Side-chain edits in a minibinder designed against a Clostridiaceae MIF-related protein

A loop tryptophan is the most distinctive residue of this site on the phenylpyruvate tautomerase MIF-related protein from Clostridiaceae. The site combines loops rich in aromatic residues with a helix carrying both charged and nonpolar side chains. The binder is a 94-residue miniprotein. All structures and binding outcomes below are computed, and none has been measured.

Target sequence: MPYVKSVITIELDKPMEQRLKIFIGDLINELPGKDESYLMVSFHDNQTLYFRGVEQEAAAVIEVKILGSLDIRCKDKFTSKISEIFEQELYIPKENIYVIFEEIPDGSWGWNGELF

Starting binder sequence: NALEKAIEKAVEEVKKKYGITLTKENLKELRFETENDEDYVIAEFKIKIGDDEYAVNTLVDLIFDEDDPDKLLGLDVYVDAVKIPTKEDAKKNR

Predicted starting complex, target first:
């Protein structure tokens, strides 16, 4: 059960949102025990981000919540791939991208009116 | 014509990426939209394969000539196929 939230300084139009959602879905499908079926993705565009004390024209914070745990190598690979996508598609330099994982324990994730 | 070409390209790409053959009967939603000087087609399909049902989502960017807006130069296609989960699937897939 993954949730991917992106806080992004630049504006996304609908076609770009759709392409990014598809790319994120493909990356989620590569994670052990995860797939797109329960993926929720949100985009928060046109946001102000300060990094190293300076307002950034191009920056992003990508938060990845998953139920259970991921091997550190899976997280590193996901980080590399999603950073490349954001750089190629949005022209956000990788040095201005945070990718943050949060592993959610059993009992803390609900769907359809119950816990998983 | 451009709309038909977009659908054909989407079906072709779904077959290439997932091995799923879609027909006209599988099409559930079709939209042509223009946003921020981009023209695109969204086509959504459903298909049952064995006991499983899949939602297949496609987006096709229509690339027109800057000097001739009626001249289609190319199609960029993006597709995904997502199994529609059941409550029992959710409890198994953790």
């Amino acid at each position: 059960m993954p949730y991917v939230k992106s806080v992004i300084t630049i504006e996304l139009d609908k076609p770009m949102e759709q392409r990014l959602k598809i790319f994120i879905g493909d990356l989620i499908n590569e994670l052990p025990g995860k797939d797109e079926s329960y993926l929720m993705v949100s985009f928060h565009d046109n946001q102000t981000l300060y990094f190293r004390g300076v307002e950034q024209e191009a920056a992003a914070v990508i938060e990845v919540k998953i139920l259970g745990s991921l091997d550190i190598r899976c997280k590193d690979k996901f980080t590399s791939k999603i950073s490349e996508i954001f750089e190629q598609e949005l022209y956000i330099p990788k040095e201005n991208i945070y990718v943050i994982f949060e592993e959610i324990p059993d009992g803390s994730w609900g769907w359809n009116g119950e816990l998983f | 014509n451009a709309l038909e070409k977009a659908i054909e390209k989407a079906v072709e790409e779904v077959k290439k990426k997932y091995g799923i053959t879609l027909t006209k009967e599988n099409l559930k939603e079709l939209r042509f939209e223009t946003e921020n000087d981009e023209d695109y087609v969204i086509a959504e399909f459903k298909i049952k394969i064995g006991d499983d049902e899949y939602a297949v989502n496609t987006l096709v960017d229509l690339i027109f000539d800057e000097d001739d807006p009626d001249k289609l130069l190319g199609l960029d296609v993006y597709v995904d196929a997502v199994k529609i989960p059941t409550k029992e699937d959710a409890k198994k897939n953790r």

At the start, binder Y40, L59, Y78 and D80 rest on the target helix at P15, Q18, R19, I22 and F23. Binder K17, D61 and D80 form salt bridges with target D26, R19 and K21, respectively, and the binder from V82 onward lies along the target loops. Edits always refer to the binder, and each design is made from, and compared with, the running best.

The binder bearing Y40W+V82F is predicted to engage the target more tightly than the starting design does. On strand 2, the tyrosine rested on target P15, whereas the tryptophan covers K14 as well. On strand 4, phenylalanine lies against target E36 and S37, as valine did. Binder I42 and the backbone of binder T58 also gain contact with target Q18. Broader rings plausibly bury more surface, although neither edit can be credited alone. Both are carried forward.

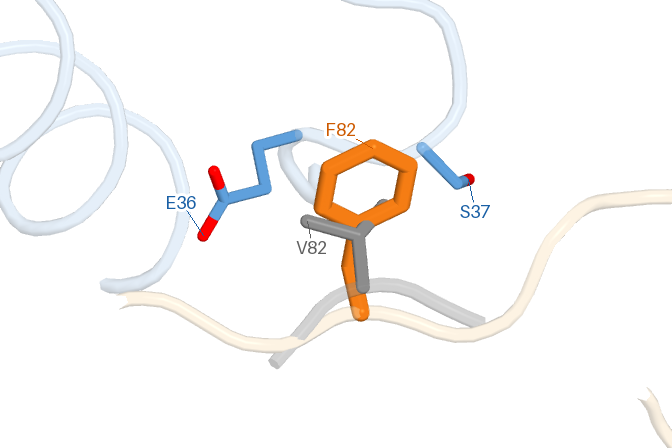
V82F beside target E36 and S37, with the old side chain in gray, the new one in orange and target residues in blue. Dashes in these pictures mark polar contacts in a single prediction; the discussion ignores those that don't recur across predictions.

In terms of predicted binding, N36E is a large improvement over the running best. Neither residue at this loop position has a lasting contact with the target. Nearby, binder E33 now rests on target K14 and binder E38 no longer sits close to the like-charged target D13, while binder A90 leaves target Y38. The benefit may come indirectly from a resettled loop. N36E is kept.

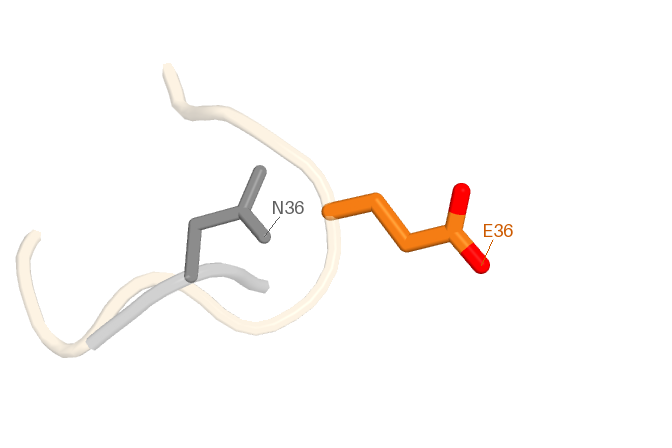
N36E, with the old binder laid onto the new pose and no target residue close enough to draw.

As a result of V14I, predicted affinity toward the target is lost. This helix 1 position stays out of the interface, but binder E33 loses target K14 and binder A90 regains target Y38. The extra carbon may disturb packing within the binder. Valine stays.

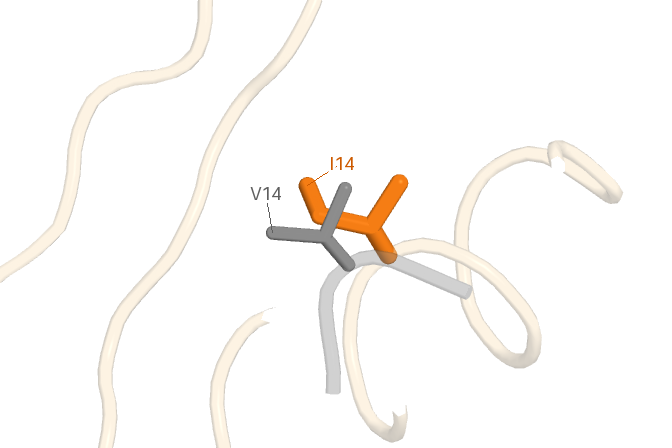
V14I, with no target residue close enough to draw.

L30F+D80S is evaluated for its effect on binding, and the computed call is favorable. Position 30, on strand 1, has no persistent target contact with either side chain. On strand 4, D80 lay against target I22 and E36, placing two negative charges close together; serine touches only I22. Relief of that repulsion is a reasonable explanation, though F30 may also contribute. Both edits join the running best.

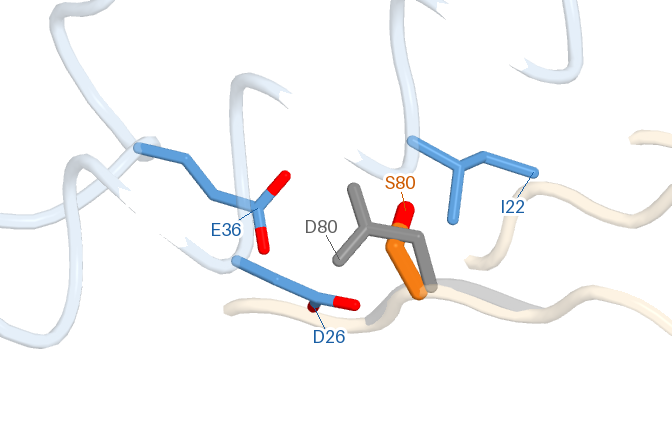
D80S with target I22, D26 and E36.

The binder bearing T58V is expected to engage the target less tightly than the running best does. This strand 3 residue hydrogen bonds to target Q18 through its backbone, and valine preserves the bond. The side chains are similar in shape, so the hydroxyl may matter in a way the contacts do not reveal. Threonine stays.

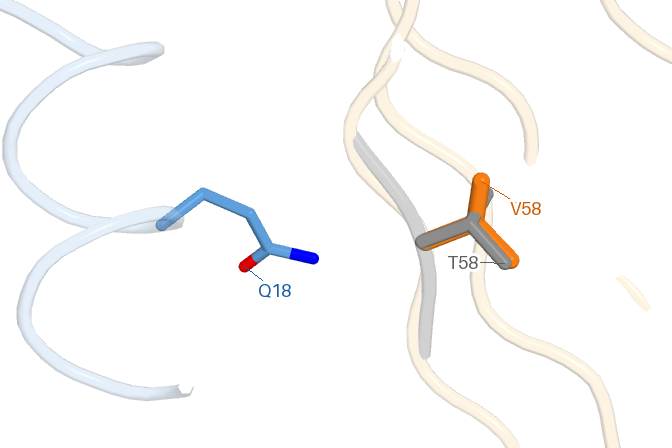
T58V beside target Q18.

In terms of modelled binding, V11A+T58V is a step backward from the running best. Position 11, in helix 1, is out of contact before and after, and the backbone bond from binder position 58 to target Q18 again survives. T58V alone could account for the result, and V11A evidently does not rescue it. Neither is kept.

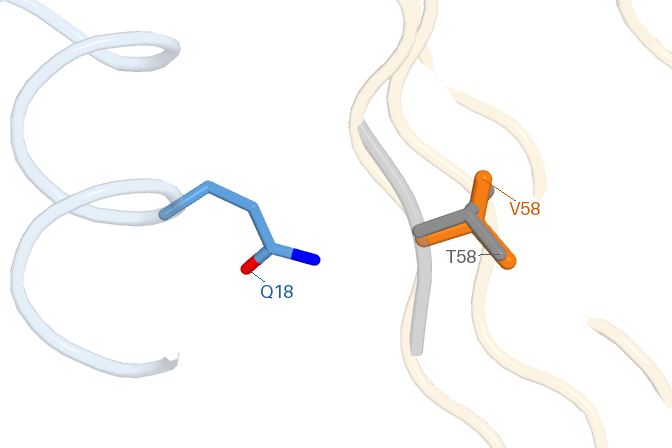
T58V, from the V11A+T58V design, beside target Q18.

As a result of K9E+D89E, predicted affinity is neither gained nor lost. Position 9, in helix 1, remains away from the target. In helix 2, D89 grazed target Y38 and the glutamate does not. Binder A90 settles on target Y38 and binder K91 forms a salt bridge with target E114, without net benefit. The running best stands.

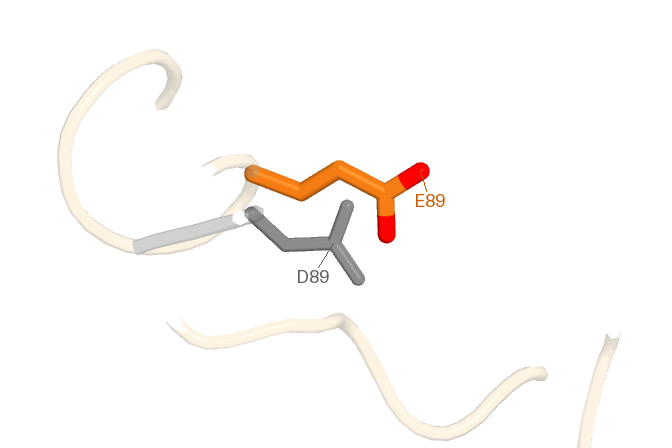
D89E, with no target residue close enough to draw.

D61S+F82G is assessed for binding, and the computed call is strongly unfavorable. Serine on strand 3 gives up the salt bridge to target R19, and glycine only brushes target E36 and S37, which the phenylalanine covered. Binder W40, E44 and T58 lose their respective contacts with target K14, K21 and Q18, and like charges approach at target D13 and K14. Losing a charge pair and a ring together probably loosens the whole interface, but their shares cannot be separated. Both edits are dropped.

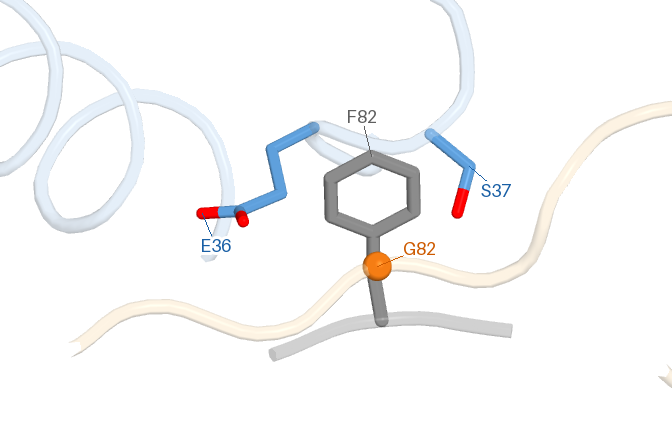
F82G beside target E36 and S37.

The binder bearing K9E alone is predicted to engage the target about as tightly as the running best does. Neither side chain holds a target contact, so this helix position appears indifferent to charge reversal. The result suggests that D89E was also close to neutral. Lysine stays.

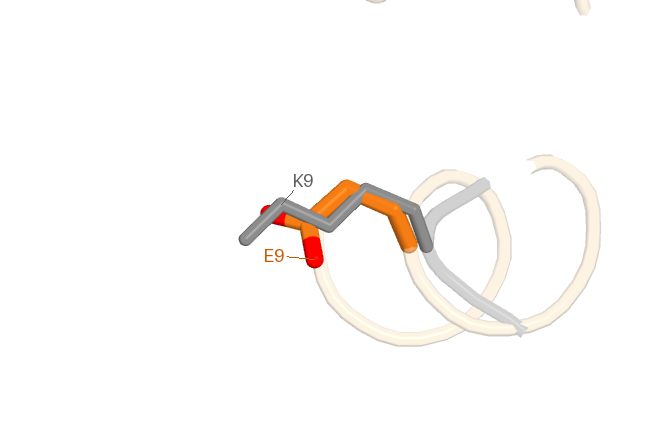
K9E, with no target residue close enough to draw.

In terms of predicted binding, E33K+V79R is a large step backward. On strand 1, E33 rested on target K14; lysine loses that contact, as might be expected between positive side chains. On strand 4, arginine only skims target I22, as valine did, and the salt bridge from binder K17 to target D26 disappears. Charge mismatch or disturbed binder packing could be responsible. Neither edit is kept.

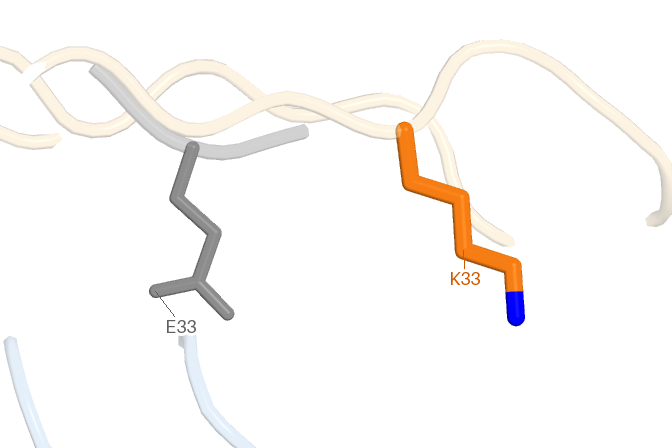
E33K, with the old binder laid onto the new pose and no target residue close enough to draw.

As a result of F32K, much of the modelled affinity is lost. Neither residue at this strand 1 position engages the target, yet binder R31 moves near target K14 and binder E38 near target D13, both like-charge pairings. The phenylalanine probably supports the binder's own fold, a role that suits lysine poorly. It is retained.

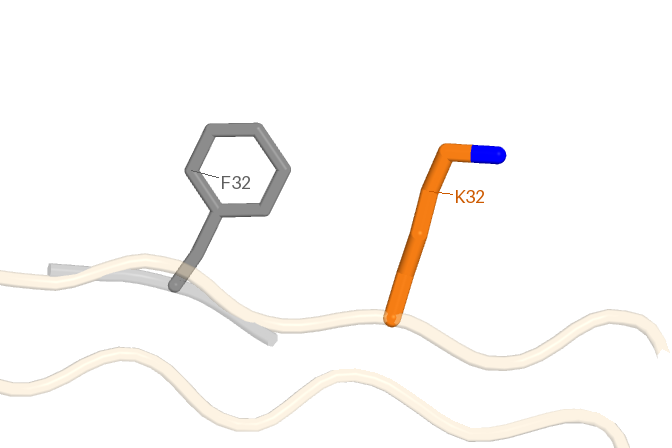
F32K, with the old binder laid onto the new pose and no target residue close enough to draw.

N57H+S80H is evaluated, and the predicted effect on binding is strongly unfavorable. Previously, N57 on strand 3 lightly touched target Q18, K21 and I22, and S80 rested on I22. With both histidines, the binder cannot be placed reliably, so new contacts cannot be assigned. Two rings may be too bulky for this stretch of the target helix. Both are discarded.

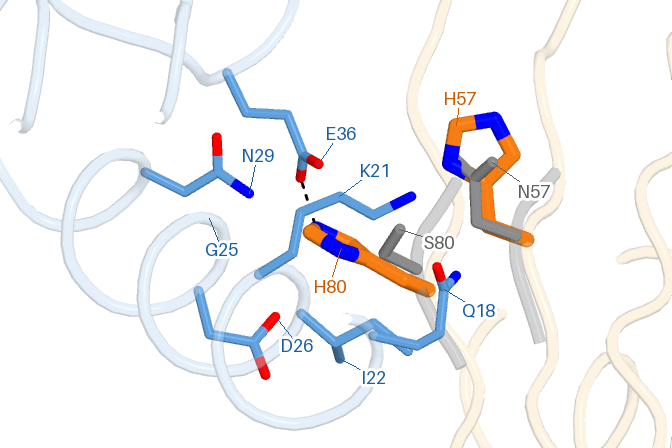
N57H+S80H with target residues including Q18, K21, I22 and E36.

The binder bearing T23S is expected to hold the target about as tightly as the running best does. This loop position makes no sustained target contact either way, and the edit removes only a methyl group. It is not adopted.

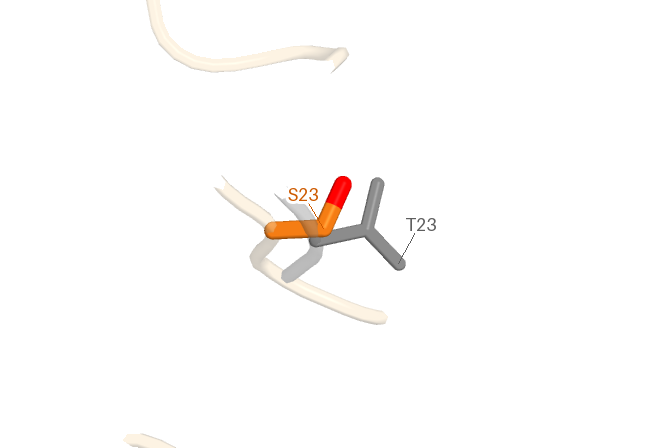
T23S, with no target residue close enough to draw.

In terms of computed binding, K83R+P85Q is a step backward. At the end of strand 4, lysine grazed target S37, and arginine grazes D35 too. In the following loop, proline lay on target S37 and Y38; glutamine instead hydrogen bonds to target D35 and, through backbone, to S37. The pose shifts, and binder E44, T58 and L59 lose target K21, Q18 and P15, respectively. The new polar contacts apparently do not repay the poorer fit along the helix. Neither edit is kept.

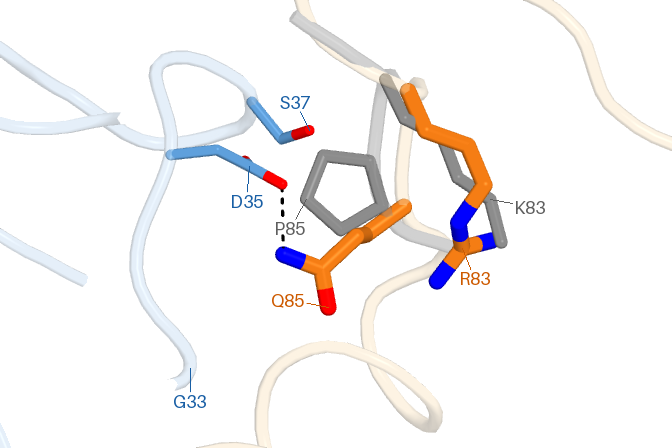
K83R+P85Q with target G33, D35 and S37, the old binder laid onto the new pose.

As a result of W40L+F82Y, predicted affinity falls sharply. The tryptophan covered target K14 and P15, and the phenylalanine target E36 and S37, but the edited binder's placement is too uncertain to read. Leucine offers less surface, and the tyrosine hydroxyl may be hard to accommodate; either could be the cause. Both are dropped.

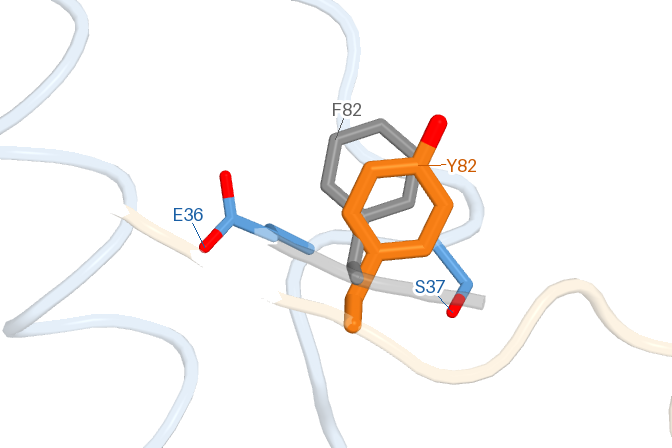
F82Y beside target E36 and S37.

E33D+W40I is examined for binding, and the computed call is strongly unfavorable. The shorter aspartate no longer reaches target K14, and isoleucine keeps P15 but also loses K14. Binder I42 and T58 release target Q18, and the salt bridge from binder E44 to target K21 breaks. Since the edits leave charge unchanged, reach and surface area seem to matter around target K14. Neither is retained.

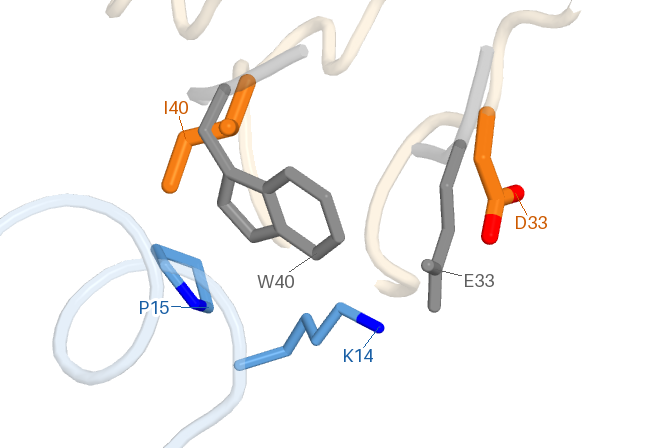
E33D+W40I with target K14 and P15.

The binder bearing I84L is predicted to engage the target about as tightly as the running best does. Neither isomer at this loop position keeps contact with the target. Binder E44 gains a hydrogen bond to target Q18 and binder A90 meets target Y38, with no evident advantage. Isoleucine stays.

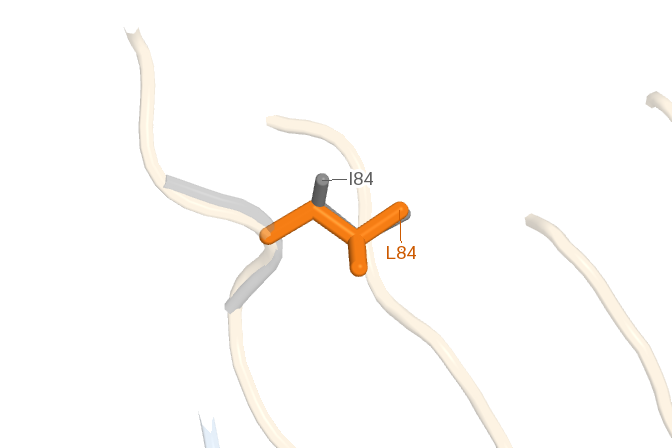
I84L, with no target residue close enough to draw.

In terms of modelled binding, W40Y+D61K is a large step backward. The restored tyrosine covers target P15 but not K14, and lysine abolishes the salt bridge to target R19, replacing an opposite charge with a like one. Binder E44 loses target K21, binder T58 and L59 lose target Q18, and binder E35 approaches the like-charged target D13. Both edits plausibly weaken the hold on the helix, and both are discarded.

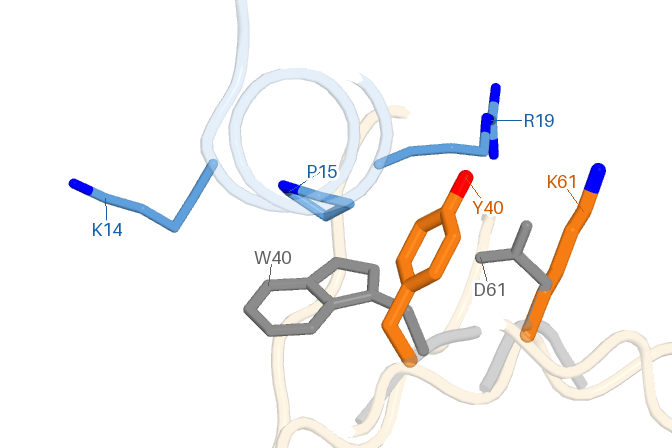
W40Y+D61K with target K14, P15 and R19.

As a result of R94Q, predicted affinity is essentially unchanged. The terminal arginine hydrogen bonded to the backbone of target L115 and lay on target F116, whereas glutamine keeps neither contact. Interactions at a potentially mobile chain end may be worth little. Arginine stays.

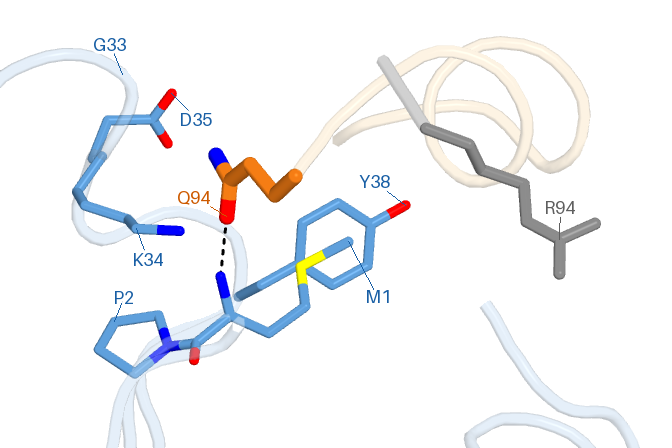
R94Q with target residues including K34, D35 and Y38, the old binder laid onto the new pose.

The best design overall carries L30F+N36E+Y40W+D80S+V82F. It is predicted to bind far better than the starting design, and its interface is modelled with confidence.

Final binder sequence: NALEKAIEKAVEEVKKKYGITLTKENLKEFRFETEEDEDWVIAEFKIKIGDDEYAVNTLVDLIFDEDDPDKLLGLDVYVSAFKIPTKEDAKKNR

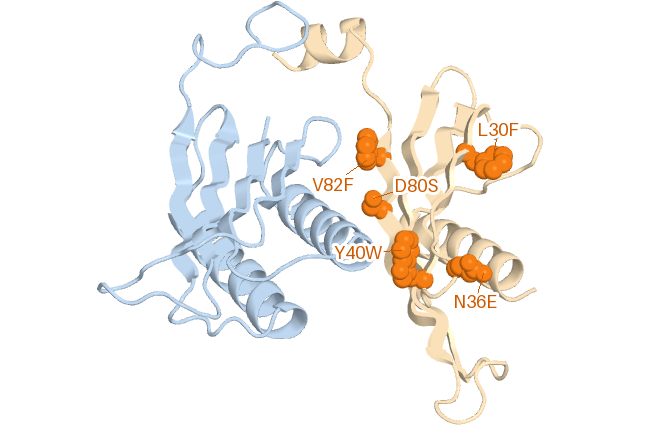
The final complex, with the target in pale blue, the binder in pale orange and side chains that differ from the start as orange spheres.

For this target, the predictions favor broad cover of the helix, bordered by complementary charges. Binder W40 spans target K14 and P15, with a long acidic side chain at binder position 33 beside K14. Binder I42, L59 and Y78 supply nonpolar surface from target K14 to F23, and binder D61, E44 and K17 pair with target R19, K21 and D26, respectively. Toward the loops, the favored residues are a small, uncharged serine at binder position 80, phenylalanine at 82 against target E36 and S37, and proline at 85 against target S37 and Y38. Most of these preferences rest on paired edits or modelled contacts alone.

Single edits also support glutamate at binder position 36, threonine at 58, valine at 14 and phenylalanine at 32, although their effects appear indirect. Binder positions 9, 23, 84 and 94 tolerate the edits tried. The predictions argue against shrinking binder W40, removing the acid opposite target R19, crowding target I22, disturbing the binder's own packing, and bringing like charges near target D13, K14 or E36.